The target was an anti-anti-sigma factor from Streptomyces, possibly a single domain of the protein.

Target sequence: MRTRGIWERALERAVREGEDVYYLELSALTFVDVAGAGALADAARNLGGQRRLVLDRPPDALPRILDLLWPGLPGIEVRTS

Starting nanobody, numbered sequentially along the chain: QVQLVESGGGLVQAGDSLRLSCAASGRTSSIYLMAWFRQAPGKEREFVAAIEWNGDGAYYADSVRGRFTISKDNAKNTVNLRMNSLKSEDTAIYYCAAIFLVRDGDGTYSRLDVYWGQGTQVTVSS

All structures and effects on binding described here were computed, and none has been tested experimentally.

## Round 1

I99N on the target: probable impairment. In the starting design, which served as the first reference, I99 of CDR3 rested against target L68. With asparagine there, no reliable binding mode emerged. A polar amide was presumably a poor partner for that leucine.

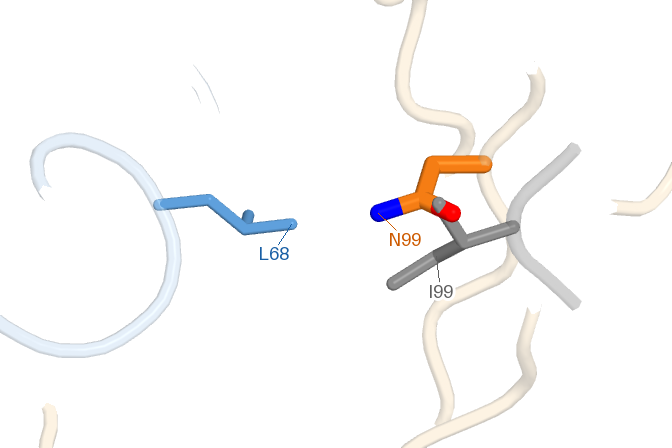
I99N near target L68, with the old side chain in gray, the new one in orange and target residues in blue. Only one of the repeated predictions is pictured each time, with dashes for its possible hydrogen bonds; the text counts only contacts that most of the models share.

## Round 2

Mutant E52Y; predicted target binding diminished. E52 in CDR2 had sat close to the like charge of target D33. Tyrosine removed that charge, yet the complex could not be modeled with confidence. The ring may have been too bulky for the site.

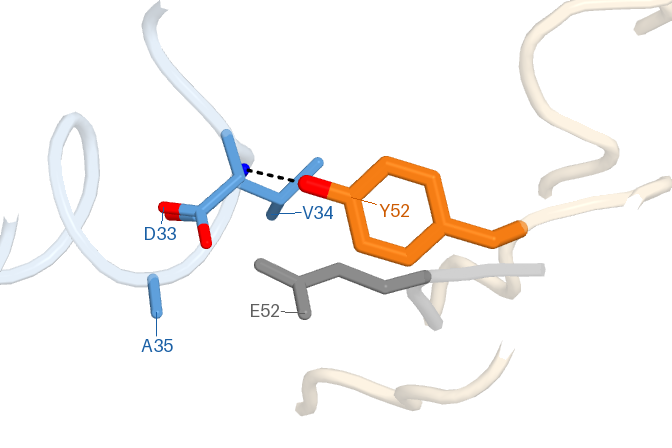
E52Y with target D33, V34 and A35.

## Round 3

The predicted binding outcome for L101W+R111W, compared with the reference, was a loss. These CDR3 positions had only grazed the target, L101 at A61 and R111 at R64. The double mutant had no dependable placement, so neither tryptophan could be singled out. The starting design remained the reference.

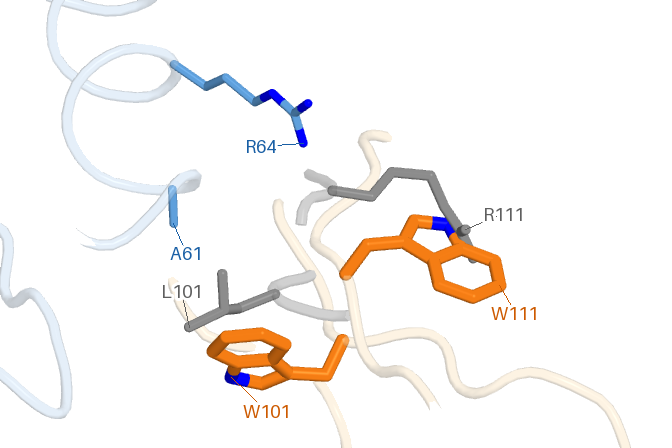
L101W+R111W laid onto the earlier design's pose, with target A61 and R64.

## Round 4

E52D on the target: probable large improvement. Aspartate was still near the negative charge of target D33, but it packed against D33 and V34 and hydrogen-bonded to the V34 backbone. Binder Y59 traded its contacts with target A35 for packing on D42 and hydrogen bonds to D42 and R45, while binder A50 lost touch with target L69.

Since the charge was unchanged, the shorter side chain probably let CDR2 seat more favorably. E52D was carried forward.

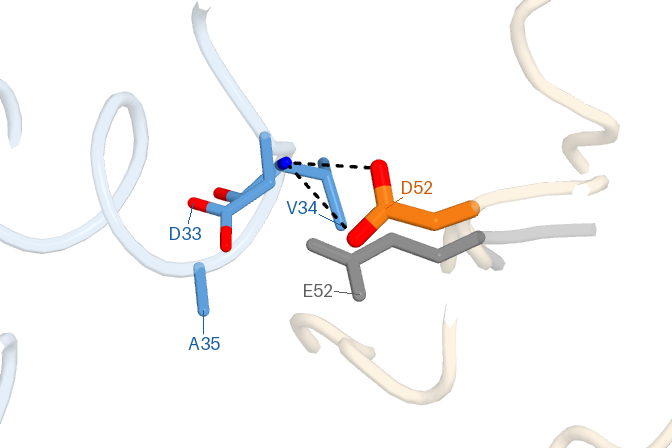
E52D with target D33, V34 and A35.

## Round 5

Mutant T108R+L112I; predicted target binding enhanced. In CDR3, T108 had merely brushed target D60. Arginine reached the backbone of target L26, L29 and R57 and lay against P59, a good use of a long side chain with several hydrogen-bond donors. I112 kept the leucine's contacts with target R64, I65 and L68.

Binder Y109 gained a main-chain hydrogen bond with target D60, binder Y32 replaced L33 against target I65, and binder L101 moved from target A61 to F31. The arginine made the more visible change, but the two contributions were not separated. Both mutations entered the reference.

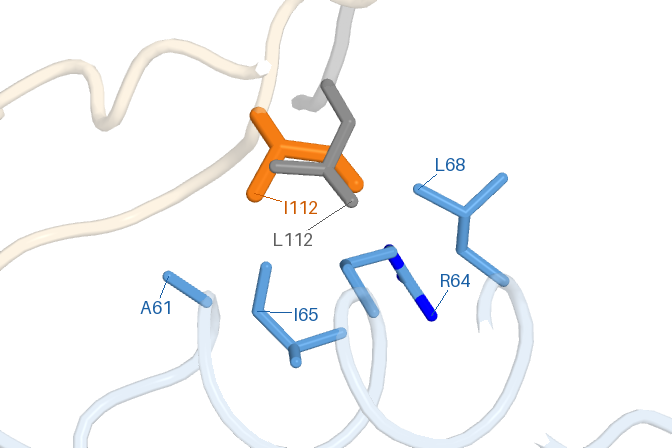
L112I with target A61, R64, I65 and L68.

## Round 6

The predicted binding outcome for R111L, set against the reference, was a wash. R111 had only skimmed target A61, whereas leucine packed against target R64. Removing a positive charge near that arginine and adding a nonpolar contact apparently brought little net benefit. R111 stayed.

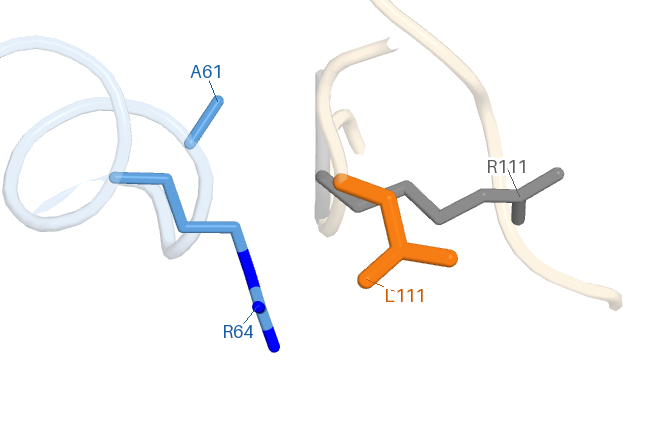
R111L with target A61 and R64.

## Round 7

G57I on the target: probable impairment. G57 in CDR2 had made only glancing contact with target R4 and V34. Isoleucine packed against target D33 and A35, but binder Y59 lost its hydrogen bond to target R45. A branched side chain may have disturbed a loop that relied on the small size or flexibility of glycine.

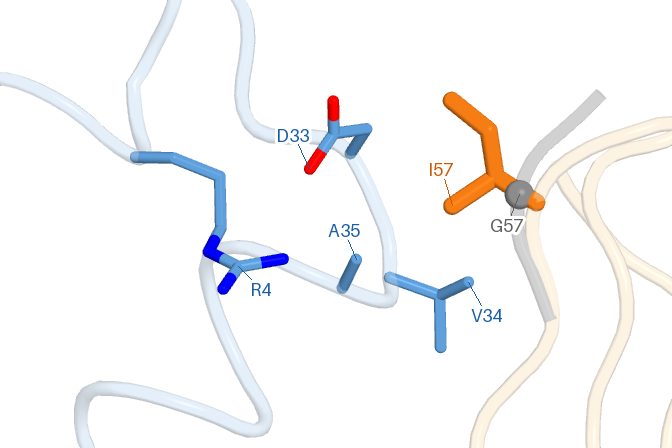
G57I with target R4, D33, V34 and A35.

## Round 8

Mutant R111D; predicted target binding enhanced. Where arginine had contributed almost no contact, aspartate formed a salt bridge with target R64. Framework residue F47 also gained packing against target W70. Because neutral leucine had been a wash, the benefit probably came from supplying the opposite charge rather than simply removing the positive one. R111D joined the reference.

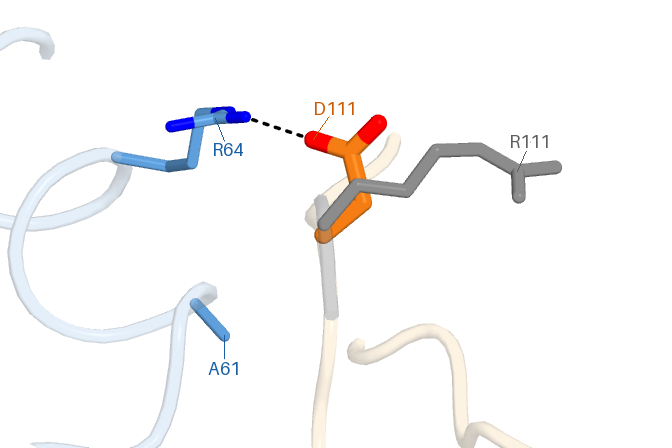
R111D with target A61 and R64.

## Round 9

The predicted binding outcome for L101W, relative to the updated reference, was a loss. Leucine had lain against target F31, while tryptophan packed on A61 and I65 instead. Binder D111 gained packing on target R64, but R108 lost its bonds to the target's L26 and L29 backbone, and F47 left target W70. The larger ring seemed to shift CDR3 at the expense of existing contacts.

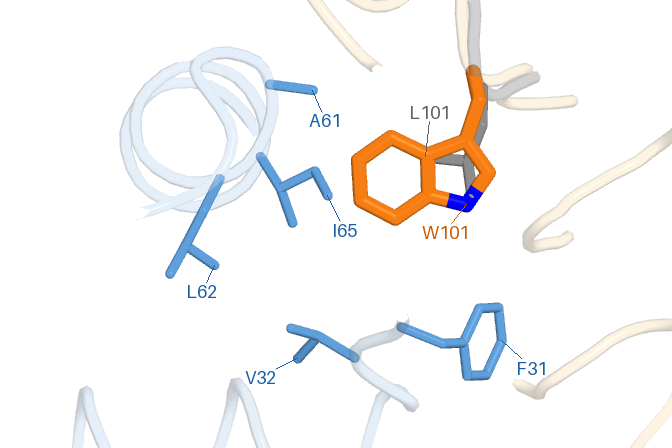
L101W with target F31, V32, A61, L62 and I65.

## Round 10

Y32H+Y109I on the target: probable impairment. In CDR1, histidine preserved the tyrosine's contact with target F31 and its bond to the V32 backbone, but no longer reached I65. I109 retained the main-chain bonds with target D60 and A61 and added packing on T30, F31, V32, P59 and A61.

Binder A50 and R103 also gained contacts, but R108 came away from target L26, L29 and P59. The new packing may not have repaid these losses, though neither mutation was tested alone.

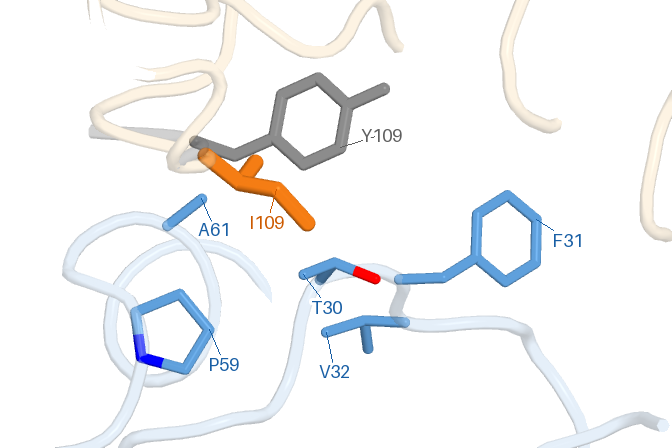
Y109I with target T30, F31, V32, P59 and A61.

## Round 11

Mutant Y32F+S110N; predicted target binding sharply diminished. Lacking the hydroxyl, F32 made no hydrogen bond to the target V32 backbone. It packed on V32, V34 and I65 but left F31. N110 bonded to the backbone of target D60, which serine had hardly contacted.

The binder also lost the contacts of L101 with target F31, F47 with W70, and Y59 with R45, despite new packing by R108 and I112. Loss of the tyrosine hydroxyl was a plausible cause, but an effect of S110N could not be excluded.

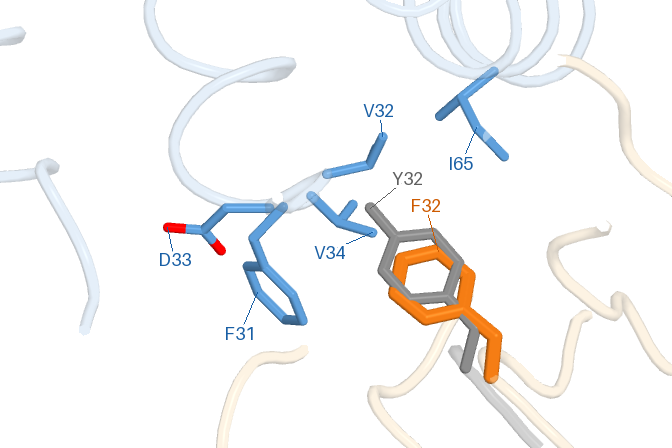
Y32F with target F31, V32, D33, V34 and I65.

## Round 12

The predicted binding outcome for the reversion D52E, compared with the reference, was a loss. Glutamate now made the same contacts with target D33 and V34 as aspartate, so those contacts alone did not explain the preference. Elsewhere, binder Y59 lost its bond to target R45 and binder F47 lost target W70. The extra methylene probably altered how the neighboring surface sat, and D52 was retained.

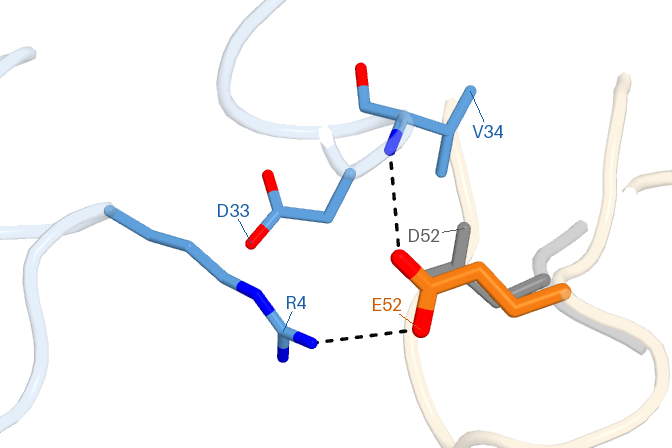
D52E with target R4, D33 and V34.

## Round 13

R108Y+Y109W on the target: probable impairment. Y108 found no lasting contact, giving up the arginine's backbone bonds and its packing on target P59. W109 kept the main-chain bonds with target D60 and A61 and added a bond to the T30 backbone. Binder F47 lost target W70. The missing arginine was the likelier cause, although the pair did not isolate it.

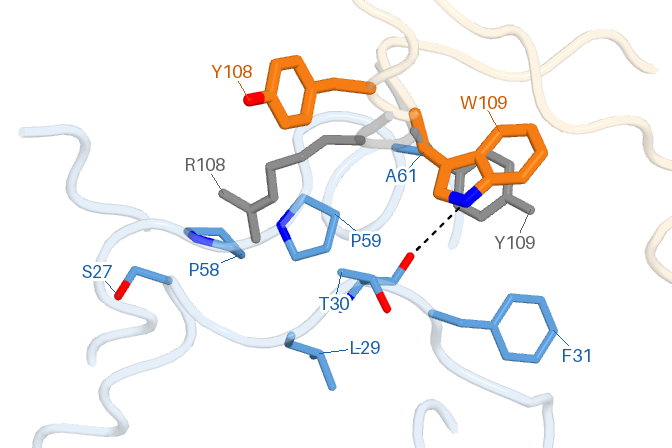
R108Y+Y109W with target S27, L29, T30, F31, P58, P59 and A61.

## Round 14

Mutant Y59W+S110D; predicted target binding diminished. W59 still packed on target G38, D42 and W70 and exchanged V34 for A35, but made neither of the tyrosine's hydrogen bonds to D42 and R45. D110, like serine, stayed at the margin of the interface.

Binder D62 formed a salt bridge with target R45 and binder I112 reached A61, while binder F47 lost W70. The lost hydrogen bonds may have outweighed the gains, but the cost could not be assigned to one mutation.

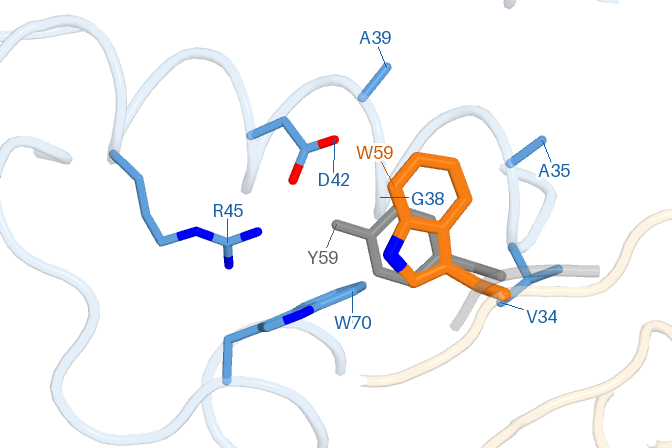
Y59W with target V34, A35, G38, A39, D42, R45 and W70.

## Round 15

The predicted binding outcome for R108F, measured against the reference model, was a loss. Phenylalanine could not donate hydrogen bonds to the backbone of target L26, L29 and R57, and it did not settle on P59 either. Extra packing of binder D111 on target R64 did not compensate. This single mutation supported a real role for the arginine's reach and polar tip in the model.

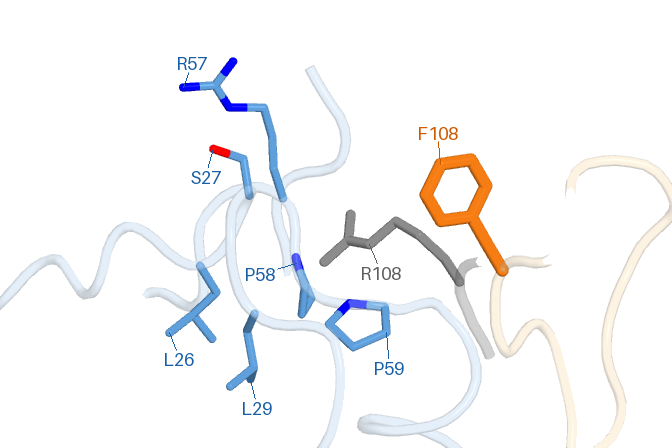
R108F with target L26, S27, L29, R57, P58 and P59.

## Round 16

Y59G on the target: probable impairment. Tyrosine had covered target V34, G38, D42 and W70 and bonded to D42 and R45, whereas glycine left only a faint contact with V34. Binder D62 paired with target R45, but like charges also drew together: binder D62 with target D42, and binder R65 with target R45. The tyrosine appeared to supply both a packing surface and a well-placed hydroxyl.

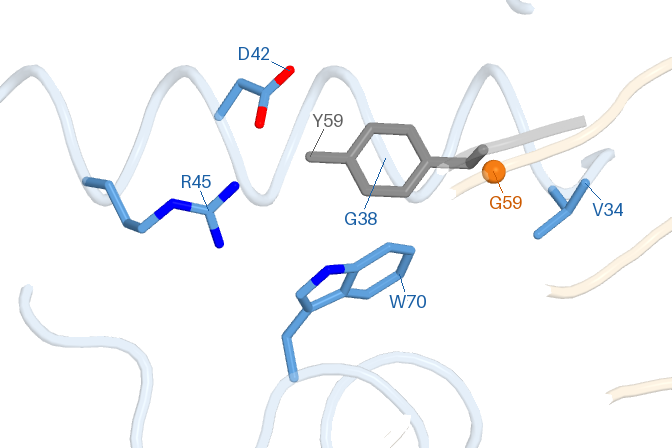
Y59G with target V34, G38, D42, R45 and W70.

## Round 17

Mutant I112P; predicted target binding diminished. Proline touched the same target residues as isoleucine, R64, I65 and L68, so the cause seemed indirect. Binder F37 lost target L68, binder L101 slid from F31 to A61, and R108 lost its bond to the target L26 backbone. Binder L33 gained target L69, while binder D62 approached the like charge of D42. Proline's constrained backbone may have reshaped CDR3.

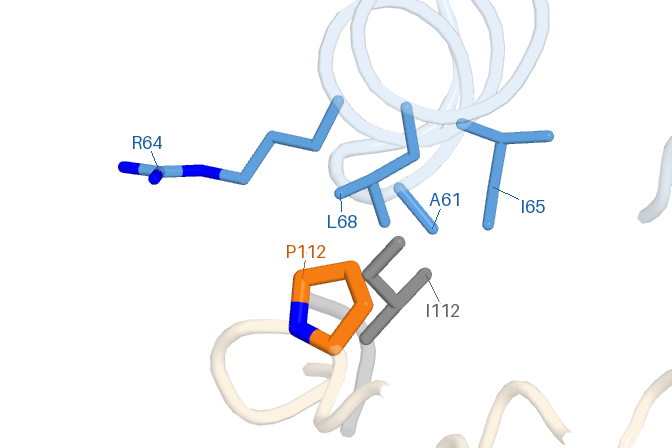
I112P with target A61, R64, I65 and L68.

## Round 18

The predicted binding outcome for D111M, relative to the reference, was a large loss. Methionine gave up the salt bridge and scarcely reached target R64. Binder R108 lost its bonds to the target's L26 and L29 backbone and paired with D60 instead. Target D60 also met binder S110 and the like charge of binder D104, and binder F47 left target W70. The missing bridge and the rearranged CDR3 probably both contributed.

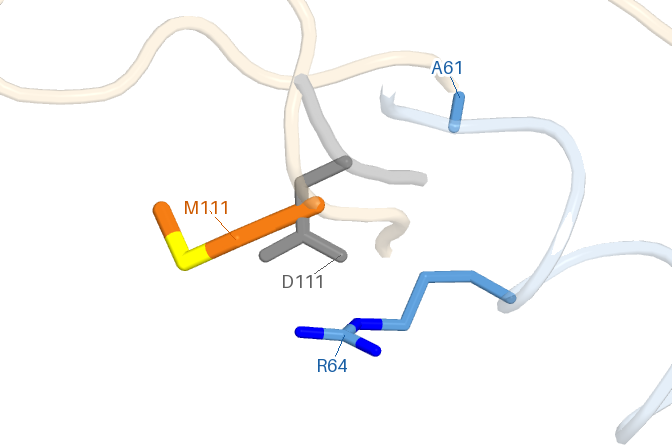
D111M with target A61 and R64.

## Final design

The best design was the reference from round 8, carrying E52D+T108R+R111D+L112I. It was predicted to bind far better than the start, with moderate confidence in the modeled interface.

Final sequence: QVQLVESGGGLVQAGDSLRLSCAASGRTSSIYLMAWFRQAPGKEREFVAAIDWNGDGAYYADSVRGRFTISKDNAKNTVNLRMNSLKSEDTAIYYCAAIFLVRDGDGRYSDIDVYWGQGTQVTVSS

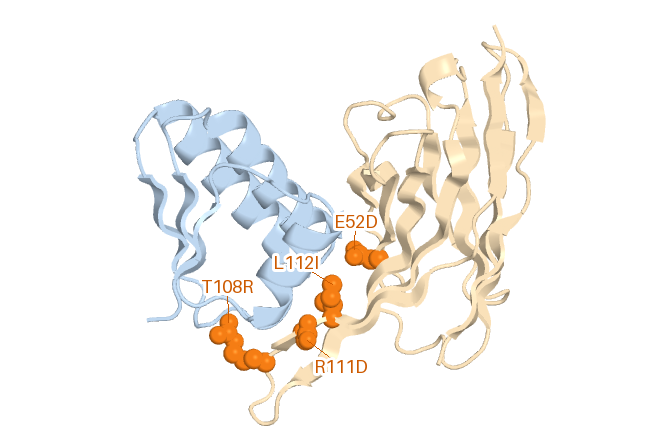
The whole final complex, with the target in pale blue, the binder in pale orange and side chains that differ from the start as orange spheres.

## What the predictions favored

The predictions favored nonpolar side chains against target I65, L68, L69 and W70, supplied by binder I99, I112 and V114 and the framework aromatics F37, F47 and W116. Binder L101 suited target F31, and binder L33 lay against V34.

Around that patch, the models preferred precisely placed polar groups. A short aspartate at binder position 52 met the target V34 backbone despite nearby D33. Tyrosine at 59 combined packing with bonds to target D42 and R45. Arginine at 108 reached the backbone of target L26, L29 and R57, and aspartate at 111 paired with target R64. Binder Y32 bonded to the target V32 backbone and Y109 to the main chain of D60 and A61, although those two tyrosines were only ever changed alongside another residue.

The predictions argued against added bulk at binder positions 52, 57 and 101, asparagine at 99, aromatics at 108, loss of the acid at 111, proline at 112 and removal of the ring at 59. Extra packing was often of no predicted benefit when it came at the expense of established hydrogen bonds.